# Designing a minibinder for a RelE/StbE family toxin

A leucine on one of the target's strands offers a binder both a backbone to pair with and a nonpolar side chain to lean on. The target is a bacterial type II toxin-antitoxin mRNA interferase of the RelE/StbE family, and the binder is a 75-residue helical protein. All structures and outcomes here come from computation, and none has been measured.

Target sequence: MYKLDFTQNGFSSLGSLDKNVAQRILNKLKWLISNADEVRHISLRSNLAGLYKFRIGDWRVIYAIDQSRKILTVHKIGHRKDVYAD

Starting binder: SVEEKKREVRYGIELLEILTPEDIKSLLKRAKKLRKEVGEEEDKTESLKELSSLLTQFIELAKKRLKEIEEEENQ

The two are predicted to dock like this:
């Protein structure tokens, strides 16, 4: 089972979320760390930093996987219109 | 904003069971610093008082979680 980590920017992103969106994202993260070795992670289009994403409604969660340490690191949570520009 | 900080602290409390010990230690340090800064404010609104209370709760739970993780590694 993986453990969860956040960059400082990733954790601060949580504060901008309303309760319903945040709970859906946190529930997906809990599921994802329990299933990380079985999931086909979806790469960002450029794949420049080995980053992946998942979607909850209009929101995107950008994360990295370290298989050797069993850690999922959340880098950013943002609205679809902001996740590439910012 | 104070409201965003309160939400961050609440979500941090929910995440303590699954966060790495390194991340918990980093958040604990930041929470202690923020609580000190809030305690130094001369004009404490109800929202700042709520933030201080949430930070105190997070700090206690984070310390407890770190101790639990250390005990699990020794078992």
């Amino acid at each position: 089972m993986y453990k969860l980590d956040f960059t400082q920017n990733g954790f601060s992103s949580l504060g901008s979320l309303d309760k319903n969106v945040a709970q859906r994202i946190l529930n997906k993260l809990k599921w994802l760390i329990s299933n990380a070795d079985e999931v086909r992670h979806i790469s960002l289009r450029s794949n420049l930093a080995g980053l992946y994403k998942f979607r909850i409604g209009d929101w995107r969660v950008i994360y990295a996987i370290d298989q050797s340490r069993k850690i999922l690191t959340v880098h950013k949570i943002g609205h679809r219109k902001d996740v590439y520009a910012d | 904003s104070v409201e965003e900080k309160k939400r961050e602290v609440r979500y941090g409390i929910e995440l303590l069971e699954i966060l790495t010990p390194e991340d918990i230690k980093s958040l604990l340090k930041r929470a202690k610093k923020l609580r000190k800064e809030v305690g130094e404010e001369e004009d404490k609104t109800e929202s700042l008082k709520e933030l201080s209370s949430l930070l105190t709760q997070f700090i206690e739970l984070a310390k407890k979680r770190l101790k639990e993780i250390e005990e699990e590694e020794n078992q």

Each candidate is made from, and compared with, the best design so far, called the working design. Residues belong to the binder unless marked as the target's.

## The loop and its neighboring helices

Q: Loop residue L19 touches target L4 and F6, while T20 pairs backbones with target L4 and rests on target I71. V9, in helix 1, has no steady contact. How do V9→L, L19→M and T20→D fare together?

A: The candidate ranks far worse, with no reliable binding pose. A charged aspartate may suit the surface at target I71 poorly, though the edits cannot be separated.

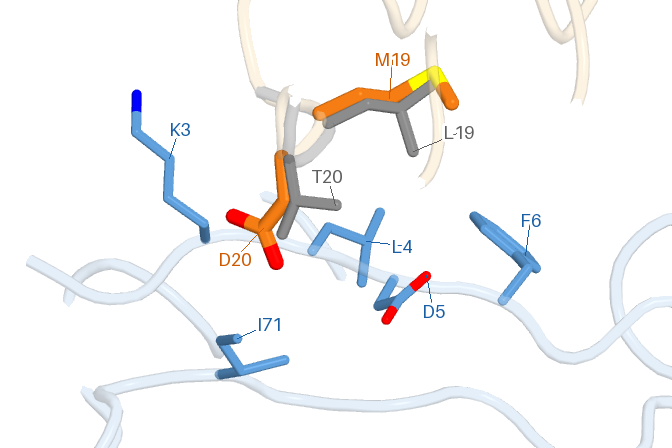
T20→D and L19→M near target L4, F6 and I71, with old side chains gray, new ones orange and target residues blue. Here and below, any dashes link polar atoms that lie close in one sampled model; a bond that most other predictions lack is treated as absent in the text.

Q: L15, in helix 1, sits against target F6 and L26. What happens when L15→H accompanies T20→I at the strand pairing?

A: Predicted affinity decreases sharply, and the model cannot place the binder with confidence. Histidine may be too polar for this hydrophobic patch, and isoleucine lacks threonine's hydroxyl.

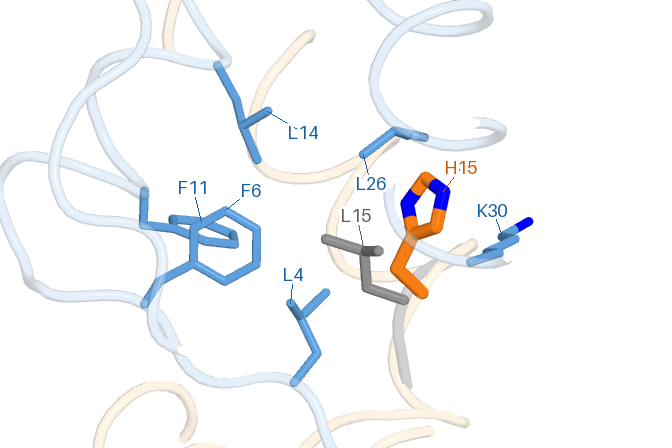
L15→H beside target F6 and L26.

Q: L27, in helix 2, contacts target F11. What if both it and L15 become aromatic, through L15→Y and L27→F?

A: The calculation strongly disfavors the pair and finds no dependable pose. Rigid rings may not fit where the leucines do.

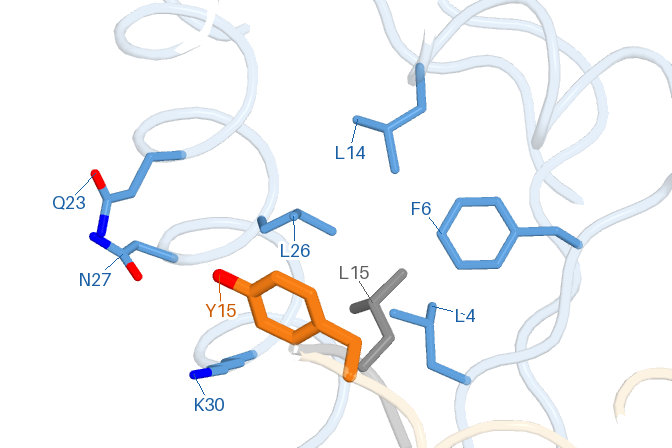
L15→Y among target L4, F6 and L26.

## Helix 1 against the target helix

Q: R7 hydrogen-bonds to the backbone of target G15. E14 hydrogen-bonds to target Q23 and forms a salt bridge with target K30. R65, in helix 3, lies near the like charge of target K3. What follows from R7→S, E14→Y and R65→Q?

A: This candidate is predicted to bind far worse, and its placement is uncertain. Serine lacks arginine's reach and tyrosine lacks glutamate's charge, which could outweigh any relief of repulsion at position 65.

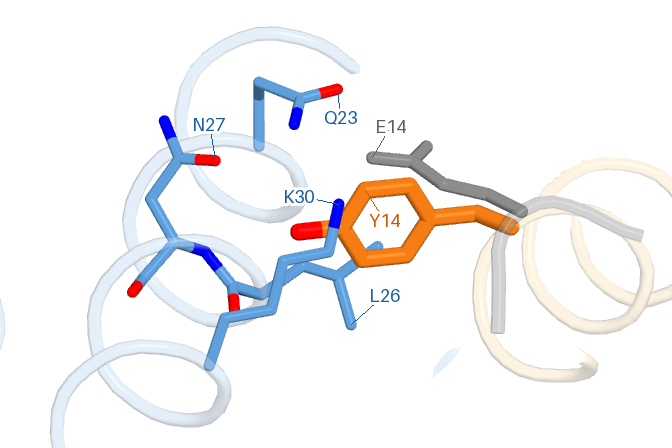
E14→Y near target Q23 and K30.

Q: Y11 lies on target L14, A22 and L26, close to E14 and its polar partners. What is the effect of Y11→F with E14→V?

A: The edits are expected to reduce affinity greatly, and no convincing complex emerges. Both remove hydrogen-bonding groups, suggesting that this face needs more than hydrophobic contact.

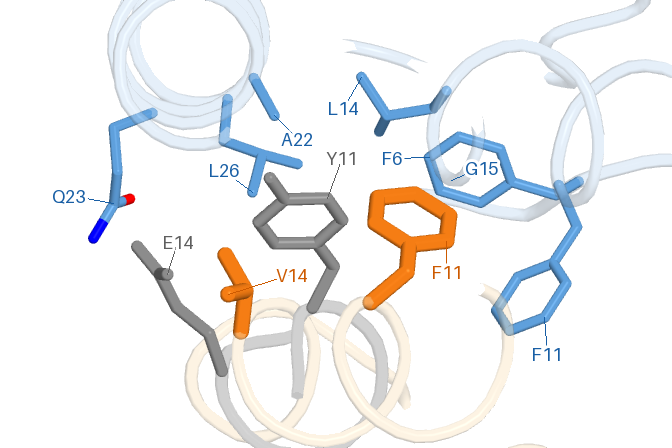
Y11→F and E14→V facing target L14, A22, Q23 and L26.

Q: Y11 covers part of the target helix, and L19 meets target L4 and F6. How does shrinking both, by Y11→S and L19→V, turn out?

A: It ranks far worse, without a trustworthy pose. The shorter side chains probably leave nonpolar surface uncovered.

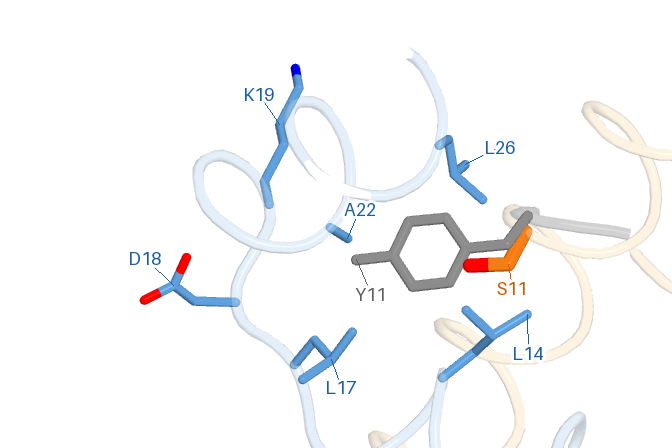
Y11→S near target L14, A22 and L26.

## The loop at the target strand

Q: I18 pairs backbones with target L4 and touches target L4 and I33, next to L19 on target L4 and F6. What do I18→V and L19→M do?

A: Predicted affinity increases, and this becomes the working design. V18 keeps the pairing and packing, while M19 only grazes target K3, L4 and F6. E14 gains contact with target L26, and E17 forms a salt bridge with target K30. The loop may let helix 1 settle more closely, though neither edit can be credited alone. Since methionine is tolerated here, the first candidate's result more likely reflects its other edits.

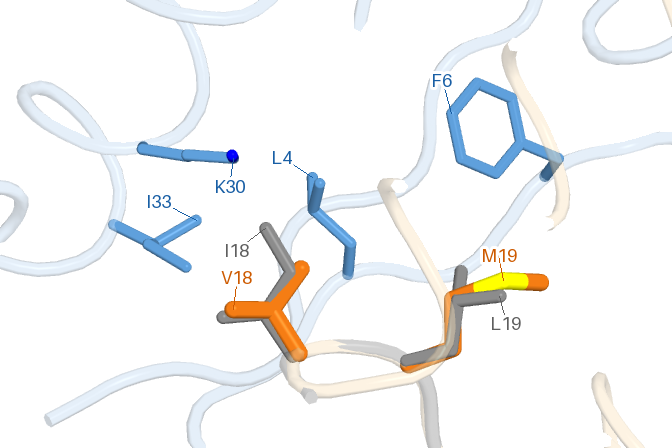
I18→V and L19→M beside target L4, F6 and I33.

## Along helix 1 and beyond

Q: E4, early in helix 1, rests on target G15, and L34, in helix 2, has no lasting target contact. How do E4→Q and L34→A compare with the working design?

A: The calculation disfavors them. Q4 touches target G15 and S16, but Y11 loses a hydrogen bond that it makes to the backbone of target L17 in the working design. Packing of R7 on target G15 and of E14 on target L26 also disappears, suggesting a small shift of helix 1.

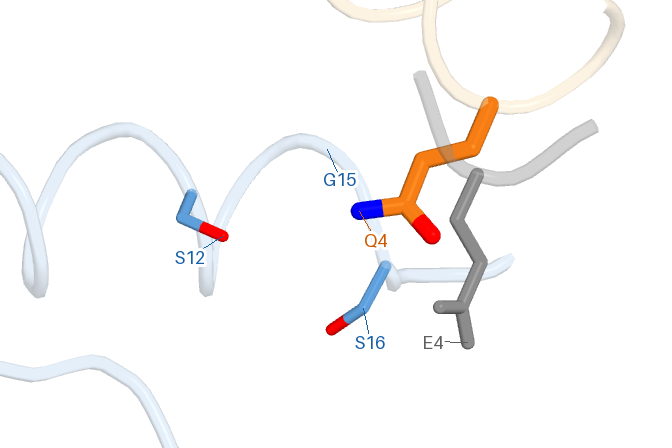
E4→Q near target S12, G15 and S16.

Q: Y11 supplies that backbone bond as well as its packing, whereas loop residue T45 stays off the target. What if Y11→R and T45→S join E4→Q at target G15?

A: The candidate is predicted to bind far worse. Yet R11 still packs on target L14, A22 and L26 and bonds to the backbones of target L14 and L17. Q4 stays on target G15, and R30 leaves target Q8. These contacts do not explain so large a drop.

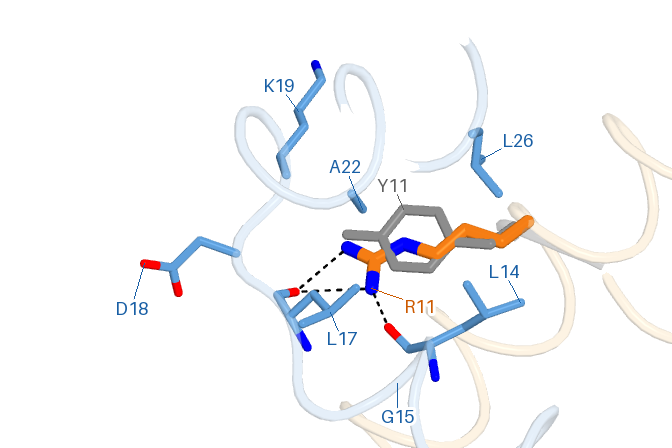
Y11→R beside target L14, L17, A22 and L26.

Q: K5 neighbors E4 but has no steady partner on the target. What comes of E4→Q with K5→H?

A: It ranks worse. Q4 remains on target G15, and H5 finds no partner. Y11 again loses its backbone bond, and R7 and E14 lose packing on target G15 and L26, perhaps from a similar helix shift.

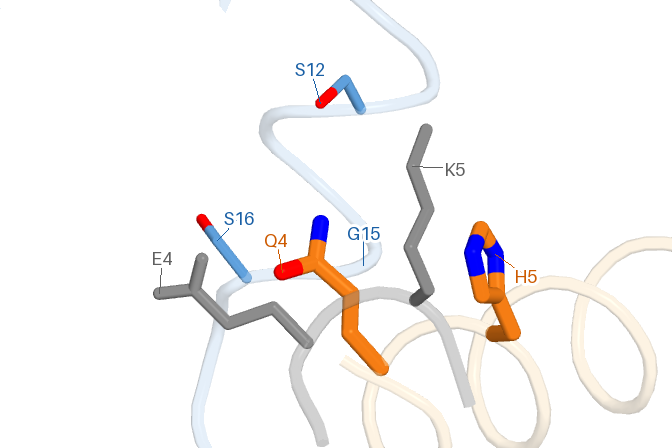
E4→Q and K5→H near target S12, G15 and S16.

Q: E14 lies against target L26, and L27 against target F11. What is predicted for E14→I with L27→A?

A: Predicted affinity decreases steeply, leaving no credible pose. Isoleucine cannot pair with a lysine's charge, and alanine may be too short to reach target F11.

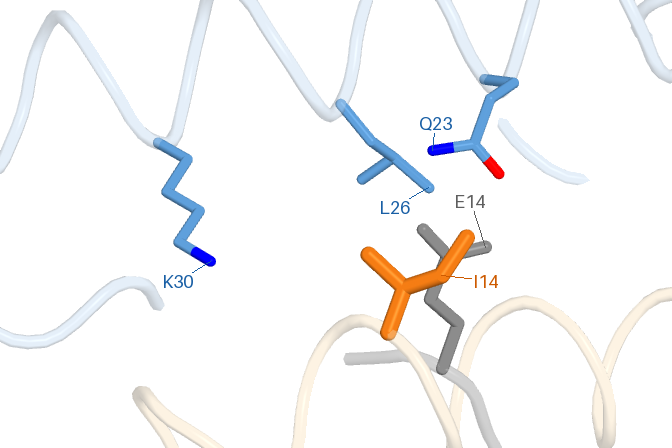
E14→I near target Q23, L26 and K30.

Q: R7 bonds to the backbone of target G15, G12 in helix 1 just brushes target F11, and L27 packs on that ring. How do R7→Q, G12→K and L27→I fare?

A: The calculation strongly disfavors them, and the pose is unresolved. Lysine may crowd the space that glycine leaves, while glutamine may fall short of arginine's bond.

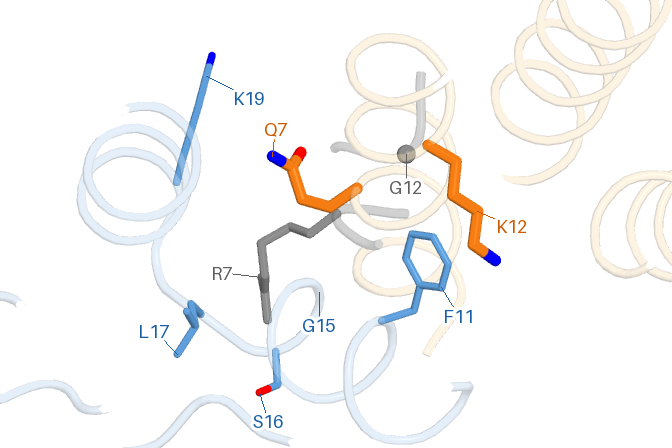
R7→Q and G12→K near target F11 and G15.

Q: E4 and R7 both lie against target G15. What results from E4→W with R7→Q?

A: The pair ranks far worse. W4 covers target G15 and S16, but Q7 only skims target G15 and K19, without the backbone bond. Y11's bond to target L17 and E17's salt bridge also vanish. The added ring apparently cannot make up for these polar links.

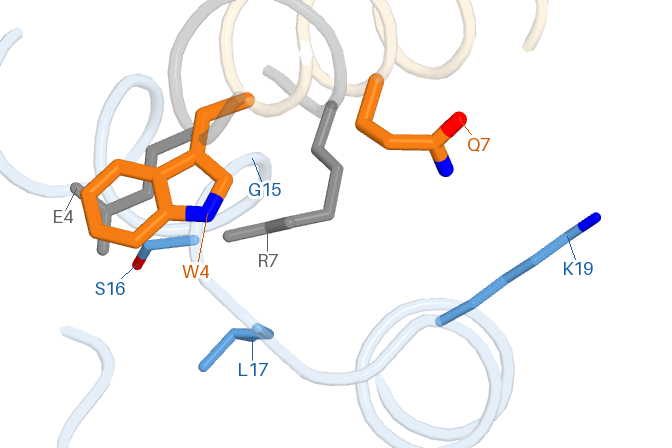
E4→W and R7→Q beside target G15, S16 and K19.

Q: R7 holds the backbone at target G15, and V18 contacts target L4 and I33. What about R7→W with V18→I?

A: These edits are expected to reduce affinity greatly, and the binder has no well-defined placement. Isoleucine allows a pose in the starting design, so the bulky, uncharged tryptophan is the likelier cause.

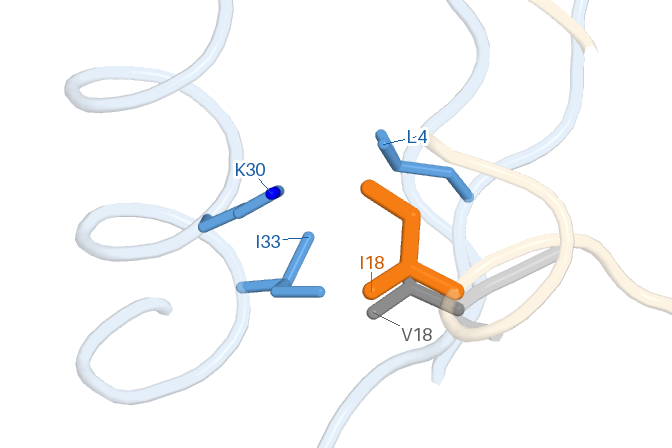
V18→I near target L4, K30 and I33.

## Helix 2 and the helix 1 face

Q: In helix 2, D23 bonds to the backbone of target F6 but sits against the like-charged target D5, and R30 touches target Q8. E4 rests on target G15. What do E4→Q, D23→L and R30→E achieve?

A: The candidate is predicted to bind far better and becomes the working design. L23 packs on target D5 and F6, Q4 hydrogen-bonds to the side chain and backbone of target S12, and E30 makes no steady contact. L15 gains contact with target L4, and T20 with target K3. Removing the acid beside target D5 is a plausible cause, especially as earlier candidates with E4→Q rank worse, but no edit is isolated.

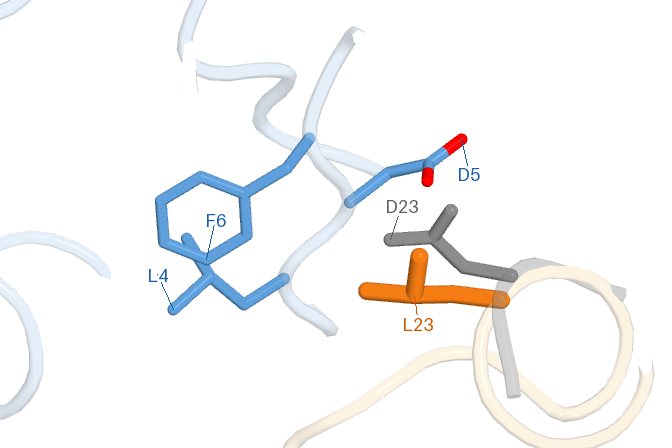
D23→L beside target L4, D5 and F6.

Q: R7 still bonds to target G15, and G12 lies just within reach of target F11. How do R7→S and G12→L perform?

A: They rank far worse. L12 packs on target F11 and L14, but S7 loses steady contact, and Q4 trades its bonds to target S12 for one to target S16. The leucine may displace a helix that has lost its arginine anchor.

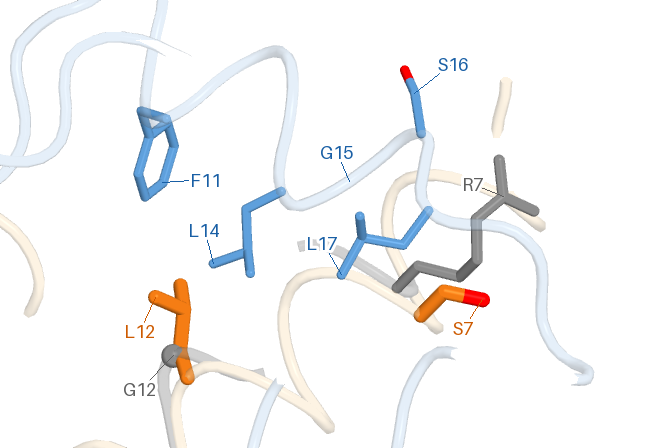
G12→L and R7→S near target F11, L14 and G15.

Q: L23 lies on target D5 and F6, while R10 in helix 1 and E42 in a loop have no steady contacts. What follows from R10→E, L23→K and E42→A?

A: Predicted affinity is about the same, so the working design stays. E10 forms a salt bridge with target K19, and K23 packs on target F6 and bonds to its backbone. E14 and L15 each lose some packing, so gains and losses may cancel. Avoiding negative charge at position 23 may matter more than being nonpolar.

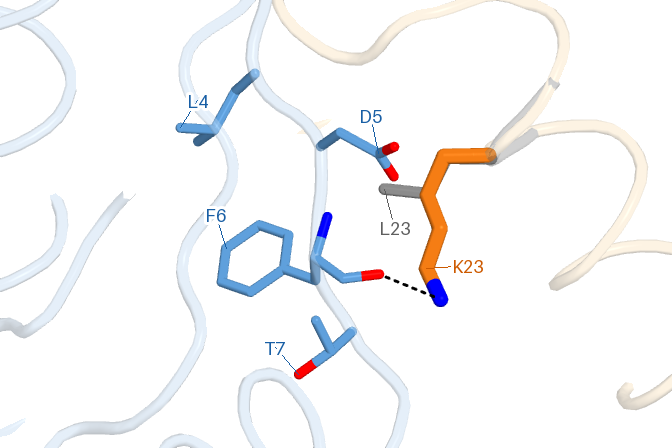
L23→K beside target D5 and F6.

Q: Y11 touches target L14, G15, A22 and L26 and bonds to the backbone of target L17. Loop residue K44 stays off the target. What is the outcome of Y11→R with K44→R?

A: The ranking is essentially unchanged, and the edits are not kept. R11 bonds to the backbones of target L14 and L17 and packs on target L14 and L26, while Q4 loses its bonds to target S12. Arginine can apparently stand in for tyrosine here, so its earlier poor showing probably depends on the surrounding sequence.

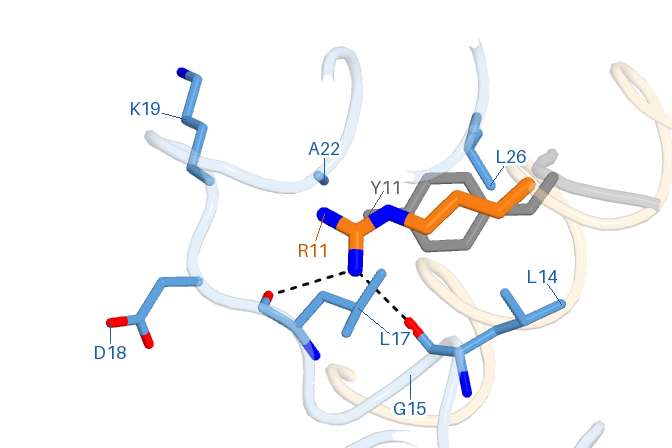
Y11→R beside target L14, L17, A22 and L26.

## The complete interface

The best design carries E4→Q, I18→V, L19→M, D23→L and R30→E. It ranks far better than the start, and its interface is modelled with confidence.

Final binder: SVEQKKREVRYGIELLEVMTPELIKSLLKEAKKLRKEVGEEEDKTESLKELSSLLTQFIELAKKRLKEIEEEENQ

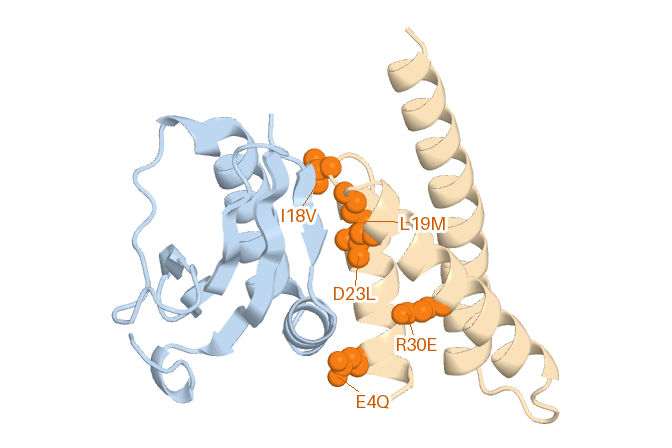
The final complex, with the target pale blue, the binder pale orange and side chains that differ from the start as orange spheres.

The predictions favor a loop that pairs its backbone with target L4, using a compact nonpolar residue at 18 and threonine at 20. They favor leucine at 15, against target L4, F6 and L26, and at 27, against target F11. Position 23 accepts leucine or lysine beside target D5.

Along the target helix, they favor arginine at 7 for the backbone of target G15, and glutamate at 14 for target Q23 and K30. Position 11 suits a large side chain that both packs and donates a hydrogen bond. Glutamine at 4 can reach target S12, though its value depends on context.

Because the edits come in groups, each preference is an inference. The predictions argue against an acid beside target D5, bulk at position 12, rings at 15 and 27, and removing the polar groups at 7, 11 and 14.